User: One helical glutamate on the bacterial thiamine biosynthesis protein ThiS meets side chains from both chains of an antibody Fv.

The target is MITVDDKKIEWFDGMSVADMLEDMEHTEFCAAVRLNSRIVSSPNFSATRIPDHSIIQTLPLIAGG

The starting Fv is VH: EVQLVESGGGLVQPGGSLRLSCAASGFTSSNIRIHWVRQAPGKGLEWVAYINALWGRISYADSVKGRFTISADTSKNTAYLQMNSLRAEDTAVYYCARDIQYDDGWYISYRNRPFAYWGQGTLVTVSS VL: DIQMTQSPSSLSASVGDRVTITCRASQSISSYVAWYQQKPGKAPKLLIYSASKLQSGVPSRFSGSRSGTDFTLTISSLQPEDFATYYCQQKNRRSSTFGQGTKVEIK

How do they fit together?

Expert: All structures and binding effects here are computed, not observed. That glutamate, Glu22, forms an acidic patch with Asp19 and Asp23 that faces several antibody arginines, while CDR-H3 pairs with the target backbone at Lys8 and Glu10. Antibody residues carry HC or LC, for heavy or light chain, and unlabelled residues are the target's. Numbering is sequential along each chain. Each mutant is compared with the baseline, the best design so far.

User: Does HC Y110L hurt or help binding?

Expert: Neither, in the prediction, so the baseline stays. This CDR-H3 position trades tyrosine's contact with Glu10 for leucine's with Asp23.

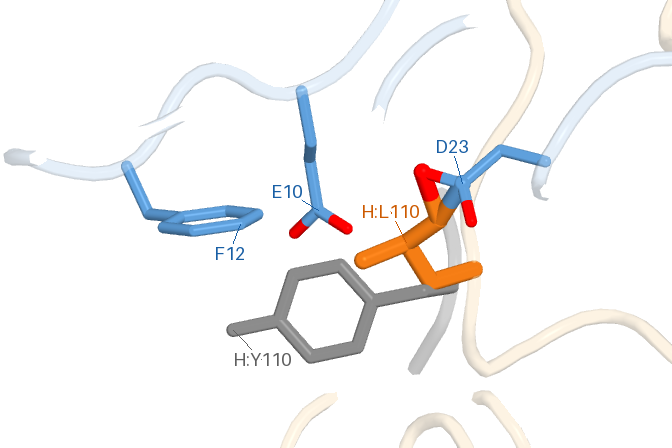
HC Y110L is shown with the old side chain gray, the new one orange, and target Glu10, Phe12 and Asp23 blue. Each close-up shows one of several predicted models, with close polar atoms joined by dashes; a bond that most other predictions lack is treated as absent in the text.

User: Do HC W55Y and G105D reduce affinity?

Expert: No, predicted affinity is about the same, and neither is kept. In CDR-H2, tyrosine covers Leu21, Glu22 and Phe29 as tryptophan does, missing only Cys30. HC Asp105, like the glycine, just grazes Lys7.

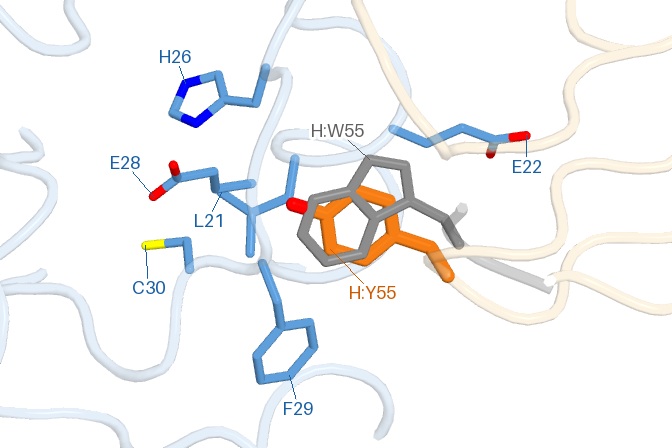
HC W55Y is shown with target Leu21, Glu22, Phe29 and Cys30.

User: Do HC I108N and LC R94K make the association less stable?

Expert: Yes, the modelled association weakens. HC Asn108 keeps the backbone bonds to Lys8 and Glu10 but no longer rests against Lys7. LC Lys94 loses arginine's salt bridges to Asp19 and Glu22. Either loss could be responsible.

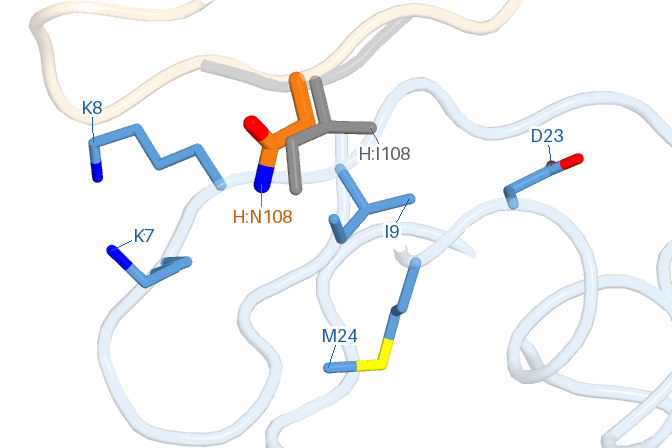
HC I108N is shown with target Lys7, Lys8 and Ile9.

User: Say whether HC L54Q hurts or helps.

Expert: Neither, by prediction, so leucine stays. Leucine skims His26 and glutamine skims His26 through Phe29, without a firm hold in either case.

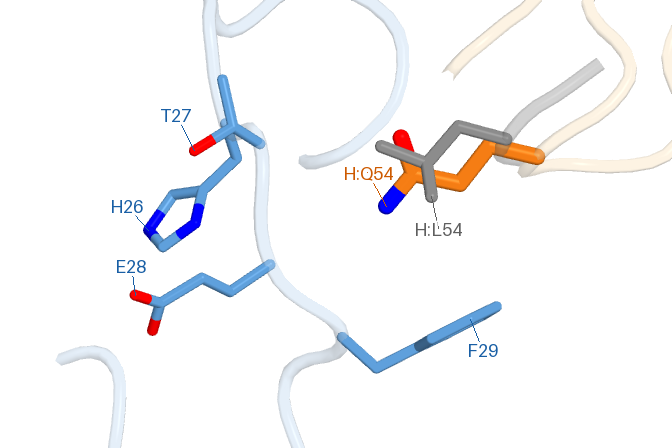
HC L54Q is shown with target His26 through Phe29.

User: Does HC Y110F reduce affinity?

Expert: No, it raises predicted affinity and becomes the baseline. Both rings lie against Glu10, so that contact does not explain why dropping the hydroxyl helps. The gain may come from CDR-H2, where HC Leu54 now meets Glu28 and HC Trp55 hydrogen-bonds to Thr27, although LC Arg93 lets go of Asp19.

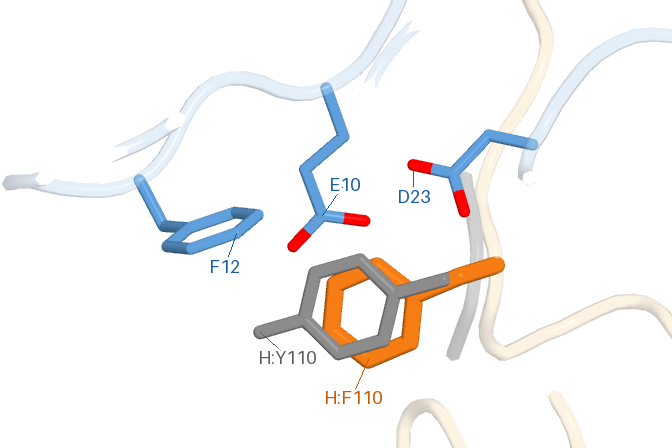
HC Y110F is shown with target Glu10, Phe12 and Asp23.

User: Does LC R93Q make the association less stable?

Expert: Yes, computed stability falls. This CDR-L3 arginine leans on Phe12 and forms a salt bridge with Asp23. Shorter, neutral glutamine only brushes Phe12, suggesting that reach and charge both matter.

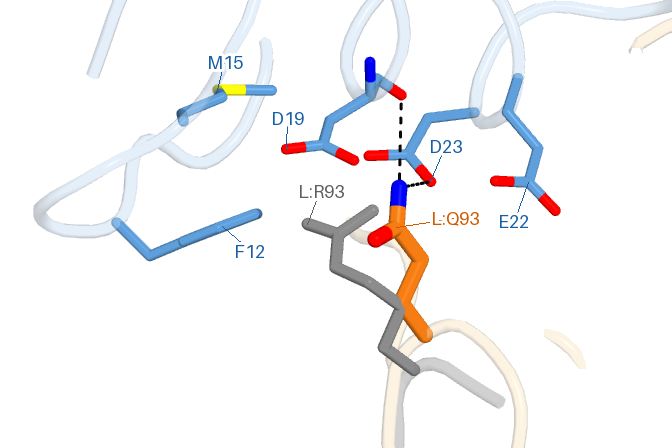
LC R93Q is shown with target Phe12 and Asp23.

User: Does HC R113K hurt or help?

Expert: It hurts predicted binding. Lysine keeps the charge in CDR-H3 but loses arginine's salt bridge to Glu25. HC Arg33 picks up that partner, so the cost may lie partly elsewhere, such as HC Trp55 parting from Thr27.

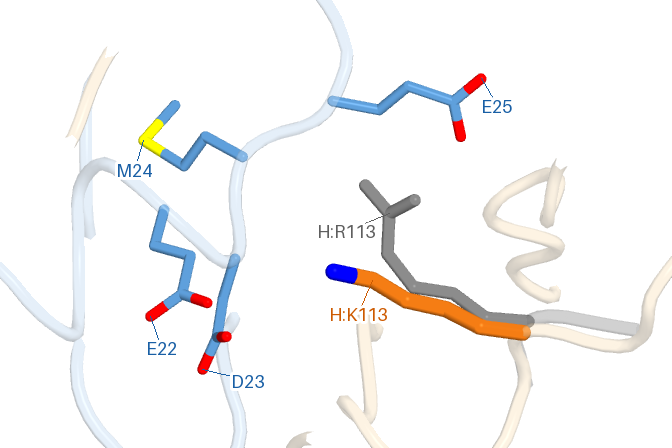
HC R113K is shown with target Glu22, Asp23 and Glu25.

User: Do HC S29V and G105T reduce affinity?

Expert: Yes, predicted affinity drops. Valine in CDR-H1 cannot make serine's hydrogen bond to Glu28, and threonine in CDR-H3 loses glycine's backbone bond to Lys7. The antibody also shifts on the target, and the blame cannot be divided.

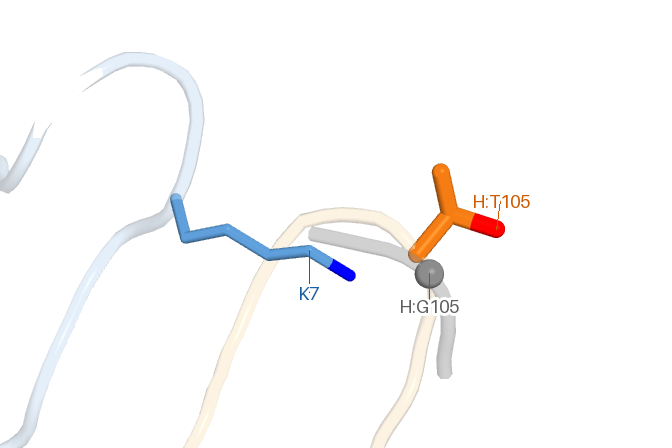
HC G105T is shown with target Lys7.

User: Do HC Y50W and F110L make the association less stable?

Expert: Yes, it is less stable in the model. Tryptophan in CDR-H2 loses tyrosine's hydrogen bond to Glu22, while HC Leu110 leaves Glu10 for Ile9, Met20, Asp23 and Met24. Leucine matches tyrosine at HC position 110 earlier and phenylalanine beats it, so both mutations may contribute.

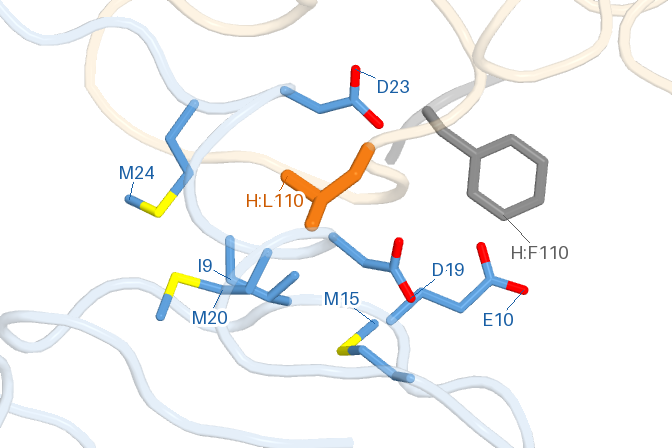
HC F110L is shown with target Ile9, Glu10, Met20, Asp23 and Met24.

User: Say whether HC R57S with Q101Y hurts or helps.

Expert: The pair helps predicted binding and joins the baseline. In CDR-H2, serine replaces arginine's salt bridges to Asp19 and Glu22 with a hydrogen bond to Glu22. In CDR-H3, where glutamine holds only Glu25, tyrosine lies across Asp23, Met24 and Glu25 and bonds to the Glu22 backbone. HC Arg113 also loses its bridge to Glu25. The ring's broader contact may outweigh the lost charge pairs, but neither mutation is tested alone.

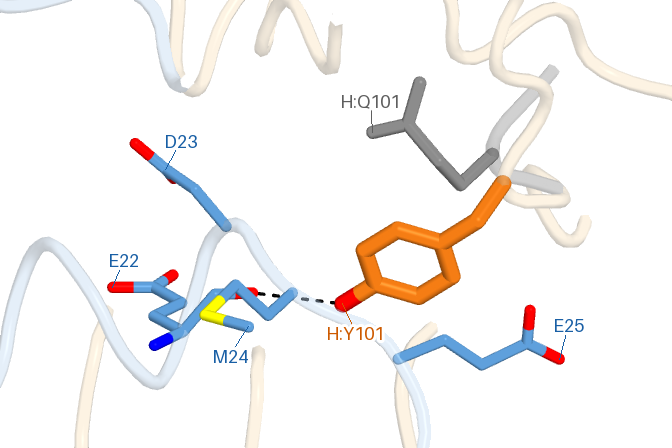
HC Q101Y is shown with target Glu22 through Glu25.

User: Do HC R113F and LC R93K reduce affinity?

Expert: Yes, predicted affinity falls sharply. HC Phe113 settles against Asp23, replacing an arginine that by now hardly reaches the target. LC Lys93 keeps Phe12 but loses the salt bridges to Asp19, Glu22 and Asp23. Arginine's broad guanidinium can span acids more readily than lysine's amine, a plausible cause, though the HC mutation may share it.

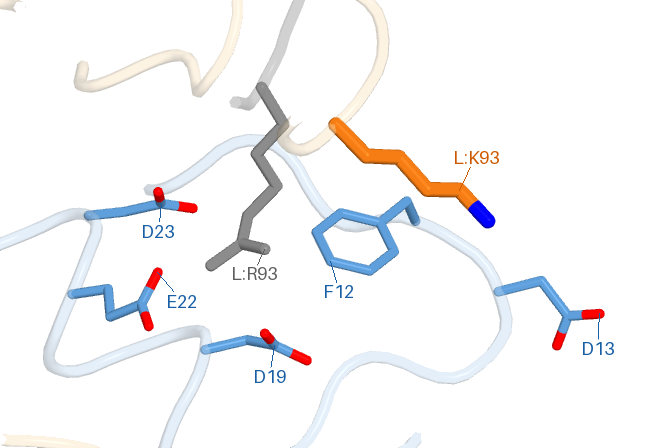
LC R93K is shown with target Phe12, Asp19, Glu22 and Asp23.

User: Does HC W106G make the association less stable?

Expert: No, the modelled association becomes more stable, and glycine is kept. This CDR-H3 residue bonds to Lys8 backbone to backbone before and after, which needs no indole. The unchanged contacts leave the gain unexplained.

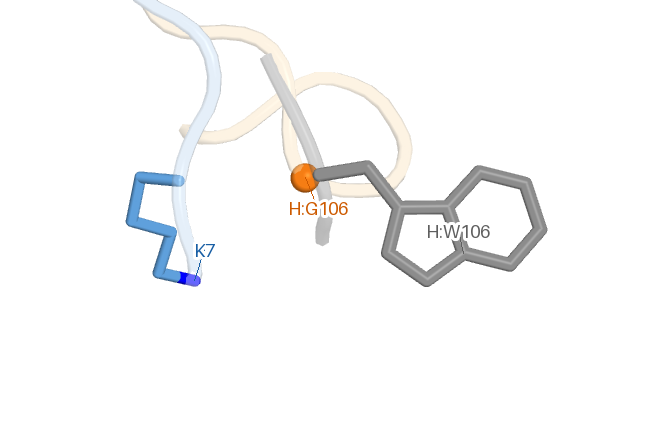
HC W106G is shown with target Lys7.

User: Does HC W55G hurt or help?

Expert: It hurts, by prediction. This tryptophan works through its side chain, covering Ala18, Leu21, Glu22, Thr27 and Phe45. Glycine gives up all of that, probably exposing a partly hydrophobic surface, and HC Ser29 and HC Leu54 lose Glu28 too.

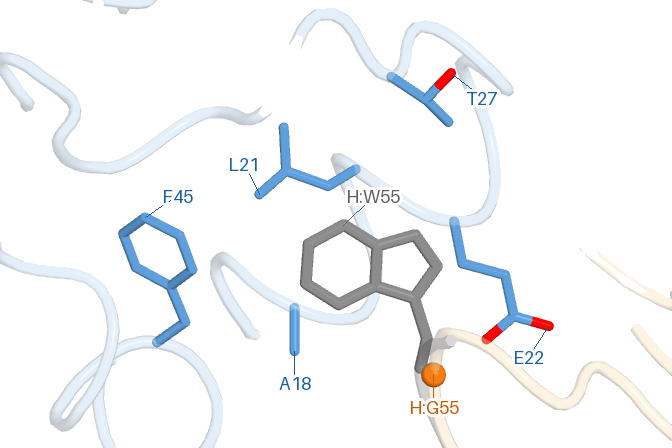
HC W55G is shown with target Ala18, Leu21, Glu22, Thr27 and Phe45.

User: Do HC Y102I and F110Y reduce affinity?

Expert: No, they raise predicted affinity, and both are kept. HC position 102 in CDR-H3 has no lasting target contact with either residue, while the restored HC Tyr110 touches Phe12 as well as Glu10. Since phenylalanine is favored earlier, either the preference depends on the surrounding loop or isoleucine helps indirectly.

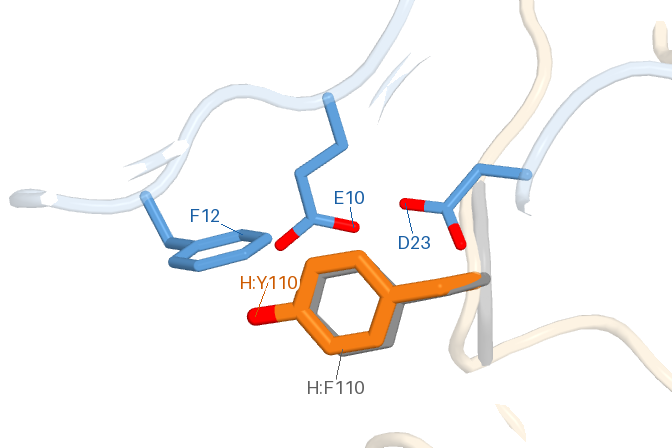
HC F110Y is shown with target Glu10, Phe12 and Asp23.

User: Do HC S30E and R111D make the association less stable?

Expert: Yes, computed stability declines. In CDR-H3, aspartate replaces arginine's salt bridge to Glu10 with a nearby negative charge, which probably repels it. In CDR-H1, glutamate loses serine's faint touch on Glu28 and may add to the cost.

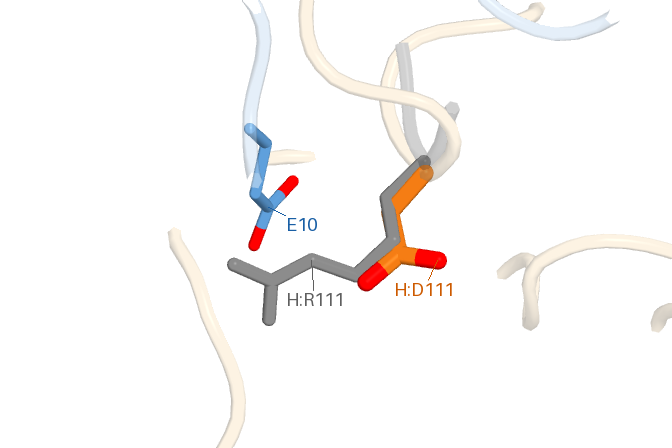
HC R111D is shown with target Glu10.

User: Say whether HC Y101R hurts or helps.

Expert: It hurts predicted binding, so tyrosine stays. Arginine still touches Glu25 but loses Asp23, Met24 and the bond to the Glu22 backbone. Even on this acidic stretch, a fitting ring seems worth more than another positive charge.

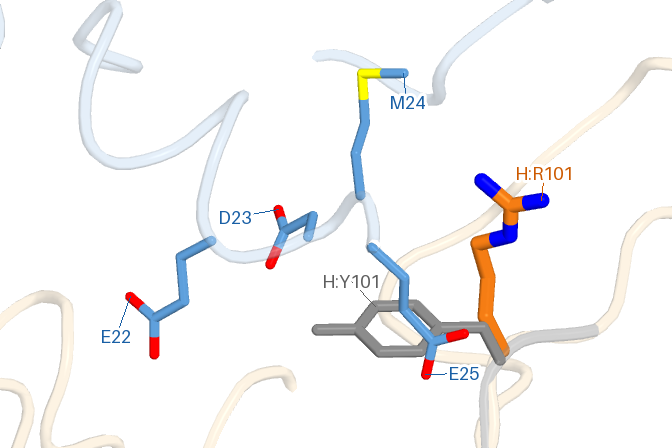
HC Y101R is shown with target Glu22 through Glu25.

User: Which design is best overall?

Expert: The one carrying HC R57S, Q101Y, Y102I and W106G, with HC Tyr110 restored and the LC unchanged. It is predicted to bind far better than the start, with a confidently modelled interface.

Its sequence is VH: EVQLVESGGGLVQPGGSLRLSCAASGFTSSNIRIHWVRQAPGKGLEWVAYINALWGSISYADSVKGRFTISADTSKNTAYLQMNSLRAEDTAVYYCARDIYIDDGGYISYRNRPFAYWGQGTLVTVSS VL: DIQMTQSPSSLSASVGDRVTITCRASQSISSYVAWYQQKPGKAPKLLIYSASKLQSGVPSRFSGSRSGTDFTLTISSLQPEDFATYYCQQKNRRSSTFGQGTKVEIK

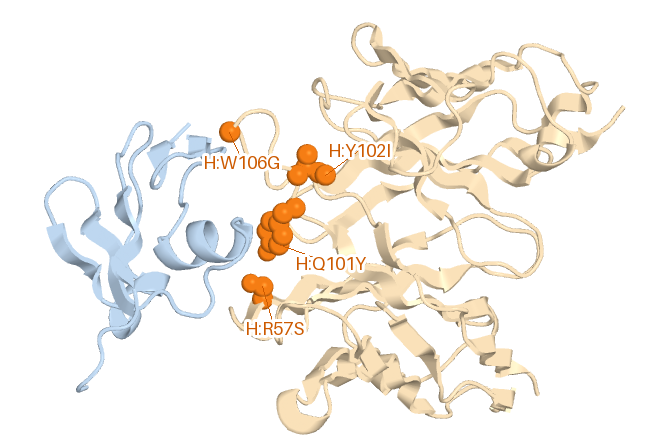
The final complex is shown with the target pale blue, the binder pale orange, and side chains that differ from the start as orange spheres.

User: What does this target want from a binder?

Expert: The predictions favor arginine at specific places: LC Arg93 and LC Arg94 at the acidic helix around Glu22, and HC Arg111 at Glu10. They favor aromatic rings where there is surface to cover, with HC Trp55 over Leu21 and Phe45, HC Tyr101 along Asp23 to Glu25, and tyrosine or phenylalanine at HC position 110. Hydroxyl-bearing HC Tyr50 and HC Ser57 bond to Glu22. HC Gly106 and HC Ile108 pair with the backbone at Lys8 and Glu10, and the isoleucine also rests on Lys7 and Ile9.

The predictions disfavor stripping the ring from HC position 55 or 101, keeping tryptophan at HC position 106, and replacing LC Arg93 with glutamine. Partly on the evidence of paired mutations, they also argue against swapping bridging arginines for lysine or placing an acid beside Glu10.